# Nanobody design against a molybdopterin synthase sulfur carrier subunit

The target is the molybdopterin synthase sulfur carrier subunit from Agaricomycotina: MALSQSITILYFAAASTSTGLTTETVPIPESGSLPLNDLPKILISRHPNASGLNDILESSQWSIDAEMVEEPERVVLKGGEEVAVICPVSGG

The starting binder is a 113-residue nanobody (VHH): EVQLVESGGGVVQPGGSLRLSCVASRIFDDDDFHAWYRQTPGNQRDWLATILSNGLKYYADSVKGRFTVSRDNAKNTVYLQMNSLRPEDTALYYCRDGEYKYWGQGTLVTVSS

The two are predicted to dock like this:
């Protein structure tokens, strides 16, 4: 039987403002893995009223367990990771 | 114009099944995902499931194993197959995609004996 698995999302700066959250838990699909490149769409679908979230995520970098991700397309999450949305710092 | 139309709701006994449909009124663009939500009176809309254009599917814990989302691109339709229905699944059900900001009227599912 597949066990319930999840990751923890950490939101900072514009991402926190857009979602209204500093953190949330996101389930891993039944397949047991979640490609990092799919995560932005999942977050957008969970927050249909978060203004500008798509643009924020497109311009952001990611960290996993406090280590910056260089090649997001190669990353697959398995559950238990802390995934941070690292927004570009802007004076805006 | 109507962006998405939900249908397929109805009254069903506990343990029963229903399949909901979500049909776009225009030809579907290269949108990457569709999602289902439900709402009970006095509460926020709860996210239930998301399907990506690559076919990957994600579910809330409350429906995992009982609900299945699917998509038929030729018909521009997304489905929610609901099995093993429970009284707590009684709600108004909605669908959306990532490009459109409109909510439809929803389709009502009532699970009662």
């Amino acid at each position: 039987m597949a066990l319930s698995q999840s990751i923890t999302i950490l939101y900072f700066a514009a991402a926190s403002t857009s979602t209204g959250l500093t953190t949330e838990t996101v389930p891993i699909p039944e397949s047991g893995s979640l490609p990092l490149n799919d995560l932005p769409k999942i977050l957008i679908s969970r927050h249909p009223n978060a203004s500008g979230l798509n643009d924020i995520l497109e311009s952001s970098q990611w960290s996993i367990d406090a280590e910056m991700v260089e090649e997001p397309e190669r990353v697959v999450l398995k559950g238990g990771e802390e995934v941070a949305v690292i927004c570009p710092v802007s004076g805006g | 114009e109507v962006q998405l139309v939900e249908s397929g709701g109805g009254v069903v006994q506990p343990g029963g099944s229903l399949r909901l449909s979500c049909v776009a009124s225009r030809i579907f663009d290269d949108d990457d995902f569709h999602a289902w939500y439900r709402q009970t009176p006095g509460n926020q809309r709860d996210w239930l499931a998301t399907i990506l254009s690559n076919g990957l599917k994600y579910y809330a814990d409350s429906v995992k194993g009982r609900f299945t989302v699917s998509r038929d691109n030729a018909k521009n339709t997304v489905y929610l197959q609901m099995n093993s229905l429970r009284p707590e699944d009684t709600a108004l059900y909605y669908c959306r995609d990532g490009e459109y900001k409109y909510w439809g009227q929803g389709t009502l599912v009532t699970v009662s004996s």

The site centers on the target's helical residues D38, K41, I42, I44, S45 and R46, flanked by loop residues such as P29, L34, P35 and P48. At the outset, the binder's F33 in CDR1 lies against K41, I44 and S45, while its CDR2 residues T50, L52, L56 and Y58 cover the stretch from P29 to S45. Its framework contributes Y37, W47 and W103 around target S45, R46 and P48.

All structures and binding effects here are model predictions, not experimental findings. Numbering is sequential along each chain and follows no antibody scheme. Substitutions are always in the binder, and each design is built on and compared with the template, the best design so far.

## CDR3 and CDR2 along the helix

With G98N and K101G in CDR3, the modelled interface improves. Neither position had a steady contact before. N98 now hydrogen-bonds to target S45, a natural pairing of amide and hydroxyl, while G101 stays out of contact and the binder's R96 settles against target P48. The new bond is a plausible cause, but the two substitutions are not tested separately. Both enter the template.

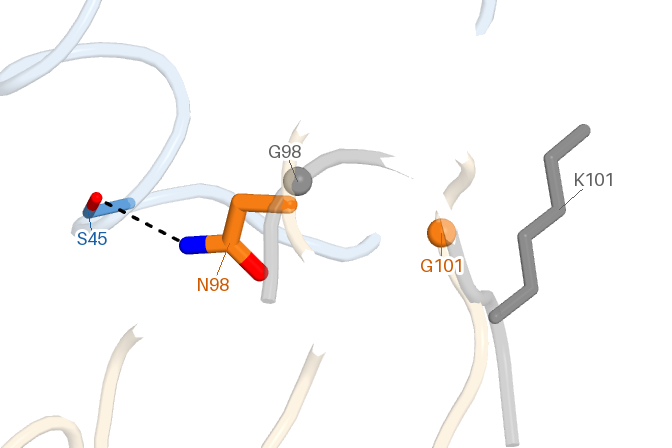
G98N and K101G with target S45, showing old side chains in gray, new ones in orange and target residues in blue. Each close-up shows one of several predicted models, with close polar atoms joined by dashes; some don't hold up in repeat predictions, and the text doesn't count them.

T50P with L56S, both in CDR2, leaves the prediction about level. Proline lacks the hydroxyl that bonded T50 to target S45 and rests on I42 instead, while position 56 still only grazes target D38. The binder's W47 gains a hydrogen bond to S45, among other new contacts, but N98 and Y58 lose their bonds to S45 and D38. Gains and losses may cancel, and the template stands.

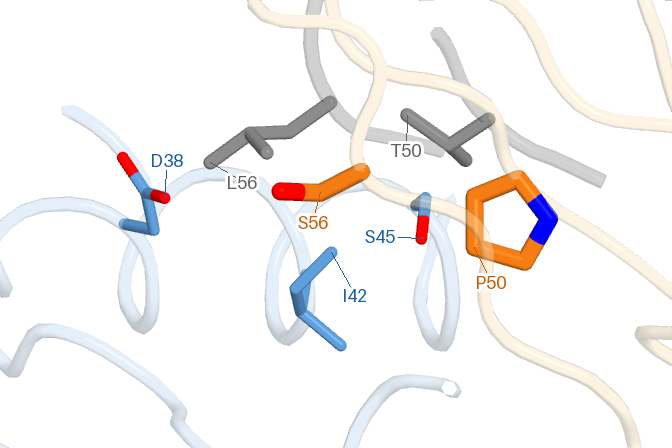
T50P and L56S with target D38, I42 and S45.

K57T in CDR2 makes no appreciable difference in silico. The lysine had no steady partner and the threonine just brushes target P29, so the position appears peripheral. The template keeps K57.

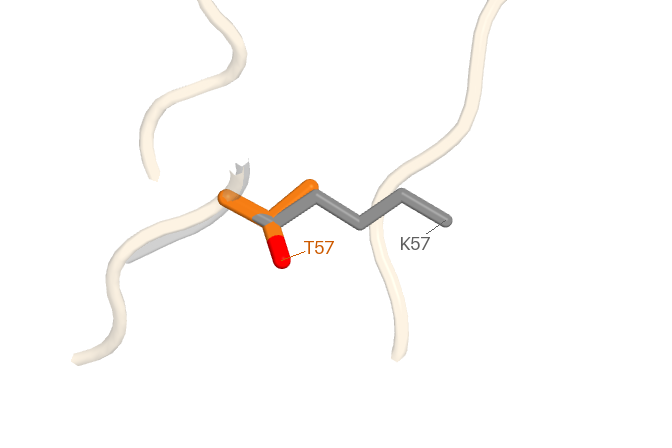
K57T, with no target residue near enough to be drawn.

## CDR1 and CDR3 from K41 to P48

The design carrying D31T in CDR1 and R96Q in CDR3 comes out behind in the prediction. Position 31 skims target K41 before and after. R96, however, both rested on target P48 and hydrogen-bonded to its backbone, and the shorter, neutral glutamine does neither. That loss is the likelier cause, although CDR2 contacts also shift and neither substitution is isolated. Both are dropped.

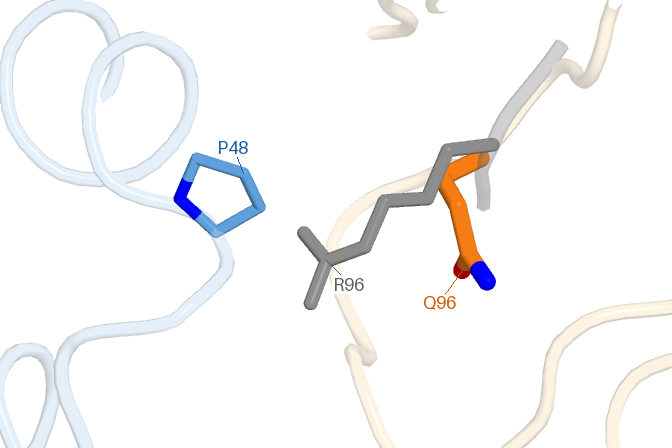
R96Q with target P48.

F33D weakens the modelled interaction. The phenylalanine ring lay against target K41 and I44, whereas aspartate hardly reaches K41 and leaves I44 altogether. Isoleucine and the hydrocarbon stem of lysine offer a nonpolar surface, which a small charged group probably covers poorly. F33 stays.

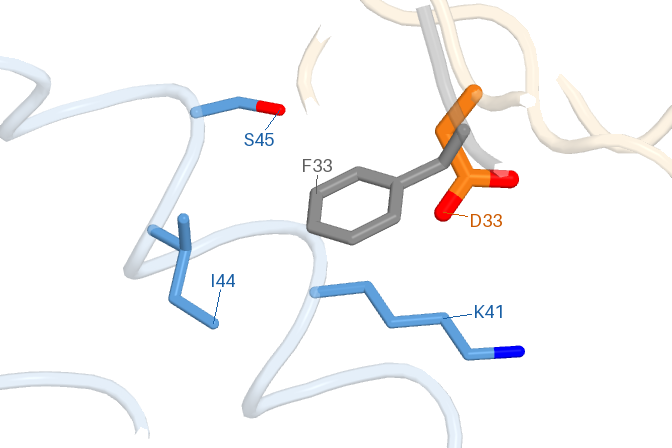
F33D with target K41, I44 and S45.

Combining F33H with L52I in CDR2 gives a design that underperforms in silico. I52 meets target D38 and K41 just as leucine did, while the smaller, more polar ring of H33 keeps K41 but loses I44. The contacts point to position 33, though a cost from isoleucine's different branching cannot be excluded. Neither is kept.

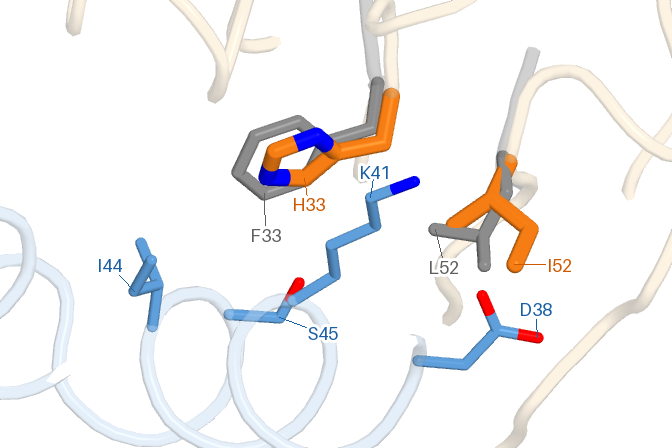
F33H and L52I with target D38, K41, I44 and S45.

Under F33P and R96K, the modelled interface deteriorates. P33 touches target K41 without reaching I44, and K96 stays against target P48 without arginine's backbone hydrogen bond. The binder gains a salt bridge from D31 to K41, and its N98 picks up I44 and the K41 backbone, but these evidently do not compensate. The cost cannot be divided between the substitutions, and both are set aside.

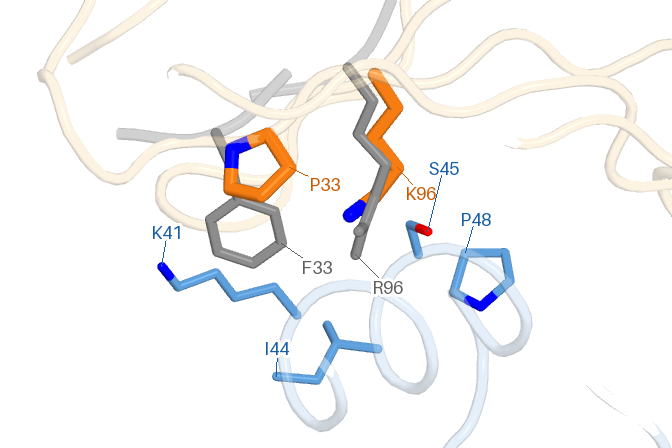
F33P and R96K with target K41, I44, S45 and P48.

D31G is essentially neutral by the score. Glycine, like aspartate, makes only glancing contact with target K41, so the acidic side chain seems to add little despite the positive charge nearby. The template retains D31.

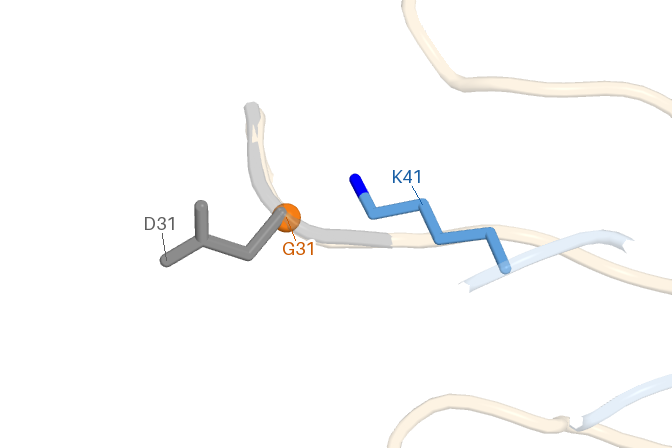
D31G with target K41.

With F33E, the modelled interaction gets much weaker. Glutamate lies against target K41 and forms a salt bridge with it, yet the I44 contact is gone again. An exposed charge pair is apparently a poor exchange for nonpolar coverage, although the contacts do not explain why the drop is so large. The substitution is discarded.

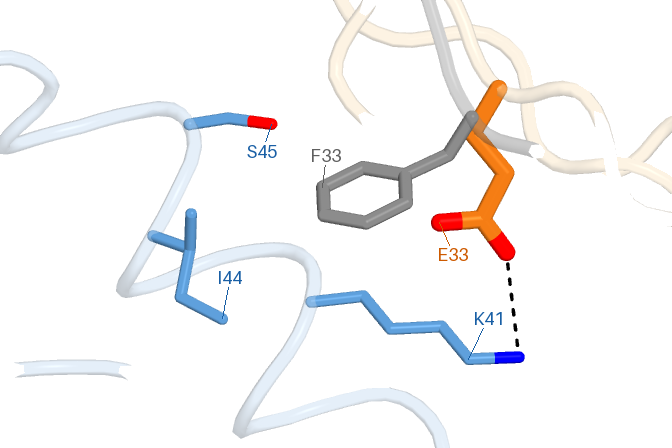
F33E with target K41, I44 and S45.

## CDR2 near P35, D38 and S45

L56Y neither gains nor loses appreciably in the prediction. Where leucine only grazed target D38, tyrosine rests on P35. Aromatic rings often sit well against proline, but this added contact brings no evident benefit, and L56 remains.

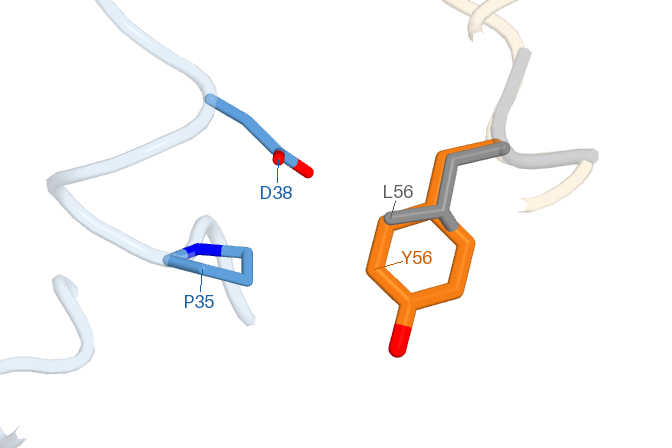
L56Y with target P35 and D38.

T50D together with L56S performs about as well as the template in silico. D50 preserves the hydrogen bond to target S45 but loses threonine's packing there. S56 now hydrogen-bonds to target D38, as does the binder's N54. The extra polar contacts yield no net advantage, and the pair is not adopted.

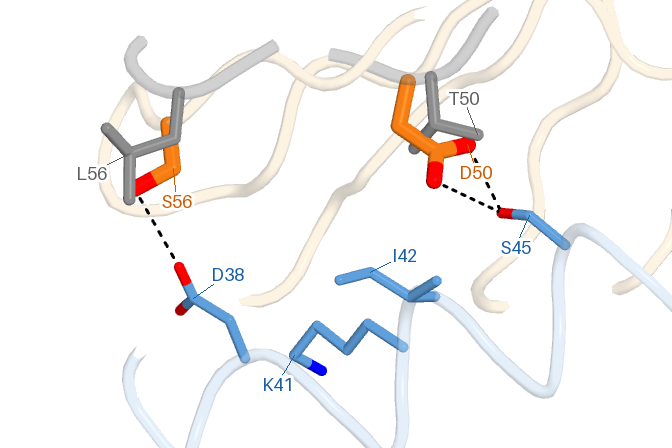
T50D and L56S with target D38, K41, I42 and S45.

## The CDR loops around K41 and the helix

H34M in CDR1 is superior by the score. Neither histidine nor methionine has a steady target contact, but the backbone of the binder's D31 gains a hydrogen bond to target K41. This position commonly faces the core of a nanobody, so methionine may support the loop from within, an inference the contacts cannot confirm. M34 joins the template.

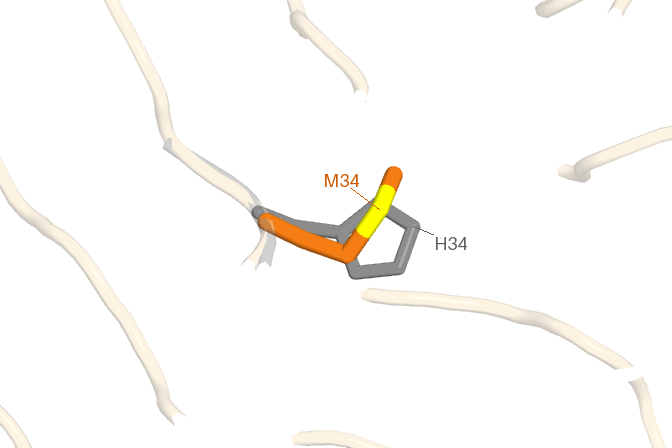
H34M, with no target residue near enough to be drawn.

F33G paired with N98F falls far behind in the prediction. G33 has no steady target contact, while F98 gives up the hydrogen bond to target S45 and lies across K41, I44 and S45. The binder's Y58 also loses its hold on target D38, though N54 gains a bond there. A ring supplied from CDR3 thus fails to rescue this design, but the damage cannot be assigned to one substitution. Neither is carried forward.

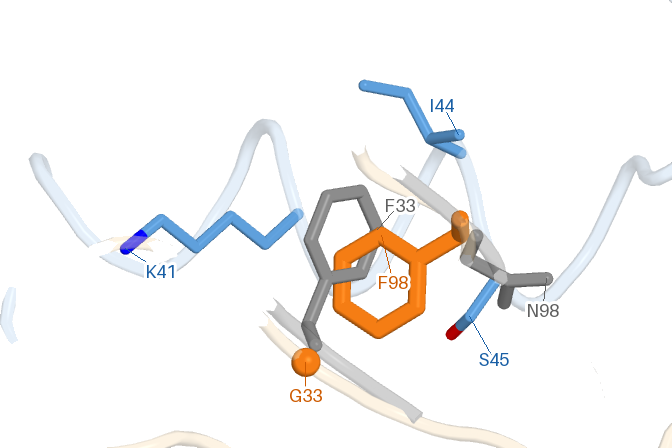
N98F and F33G with target K41, I44 and S45.

## CDR2 and CDR3 at the flanks of the site

Y59K in CDR2 leaves the modelled interaction about as strong as before. The tyrosine's faint contact with target P27 disappears, and the neighboring Y58 stops packing against target D38. Neither loss seems to matter much, and the template is unchanged.

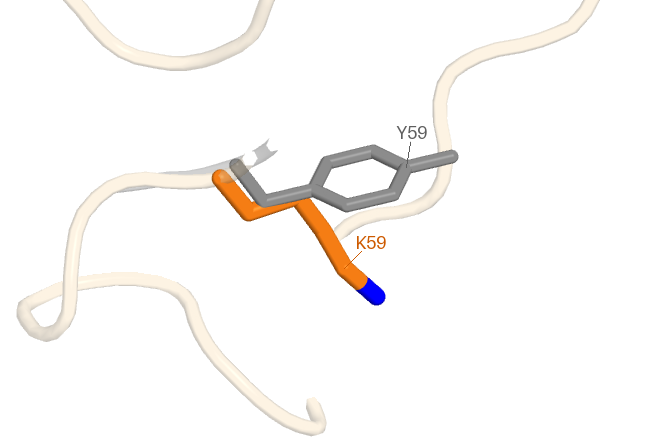
Y59K, with no target residue near enough to be drawn.

L56S on its own outperforms the template in silico. Both leucine and serine merely brush target D38, so the contacts do not explain the gain. A small polar residue may suit this edge position, but the earlier designs containing S56 came out level. They also changed T50 and lacked M34, so the benefit may depend on context. S56 is carried forward.

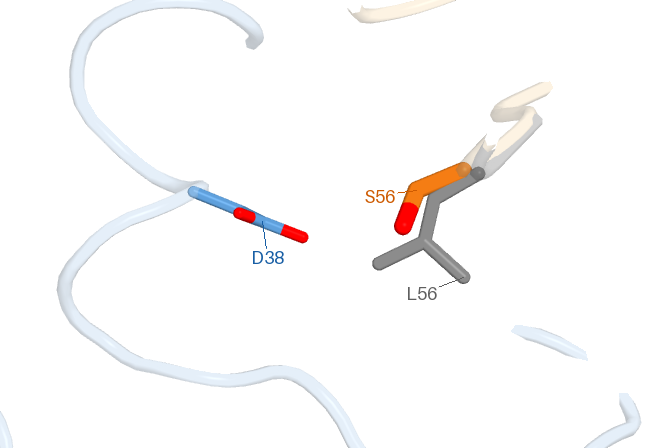
L56S with target D38.

R96F is markedly inferior by the score. Phenylalanine cannot donate arginine's hydrogen bond to the backbone of target P48, and it loses the packing there too. The binder's bonds from D31 to target K41 and from N98 to target S45 also vanish, suggesting that R96 helps position the wider interface. As a single substitution, this ties the loss directly to position 96, and R96 stays.

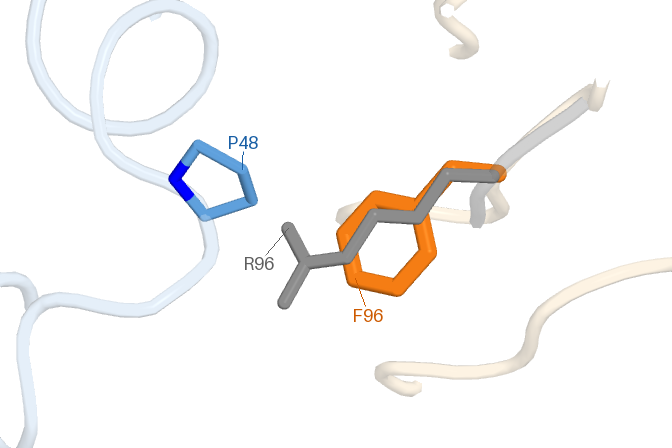
R96F with target P48.

## The resulting complex

The best design carries H34M, L56S, G98N and K101G: EVQLVESGGGVVQPGGSLRLSCVASRIFDDDDFMAWYRQTPGNQRDWLATILSNGSKYYADSVKGRFTVSRDNAKNTVYLQMNSLRPEDTALYYCRDNEYGYWGQGTLVTVSS

It comes out far ahead of the starting nanobody in the prediction, and its interface is modelled with confidence. Of the four new residues, only N98 makes a steady target contact.

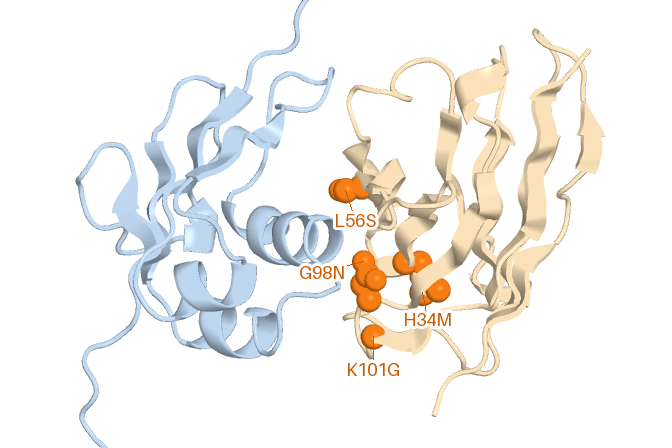
The whole final complex, with the target in pale blue, the binder in pale orange and side chains that differ from the start as orange spheres.

## What this target wants from a binder

The predictions favor a large nonpolar ring at binder position 33, covering target K41 and I44, and arginine at 96, lying against target P48 and bonding to its backbone. Every design that replaces either one falls behind. They also favor a hydrogen-bonding residue such as asparagine at 98 facing target S45, though its effect is never separated from other changes. T50 bonds to the same serine but appears more tolerant.

The rest of the modelled interface rests on binder L52 against D38 and K41, Y58 across P29, L34, D38 and I42, and framework Y37, W47 and W103 around S45, R46 and P48, with K64 reaching E30. These positions are largely untested. Methionine at 34 and, in this context, serine at 56 are favored without any firm contact of their own, while the substitutions tried singly at 31, 57 and 59 matter little.

The predictions argue against acidic or small residues at 33, even when a salt bridge to target K41 results, and against giving up the bond from position 96 to the P48 backbone. Extra contacts at the edge of the site do not by themselves bring stronger predicted binding.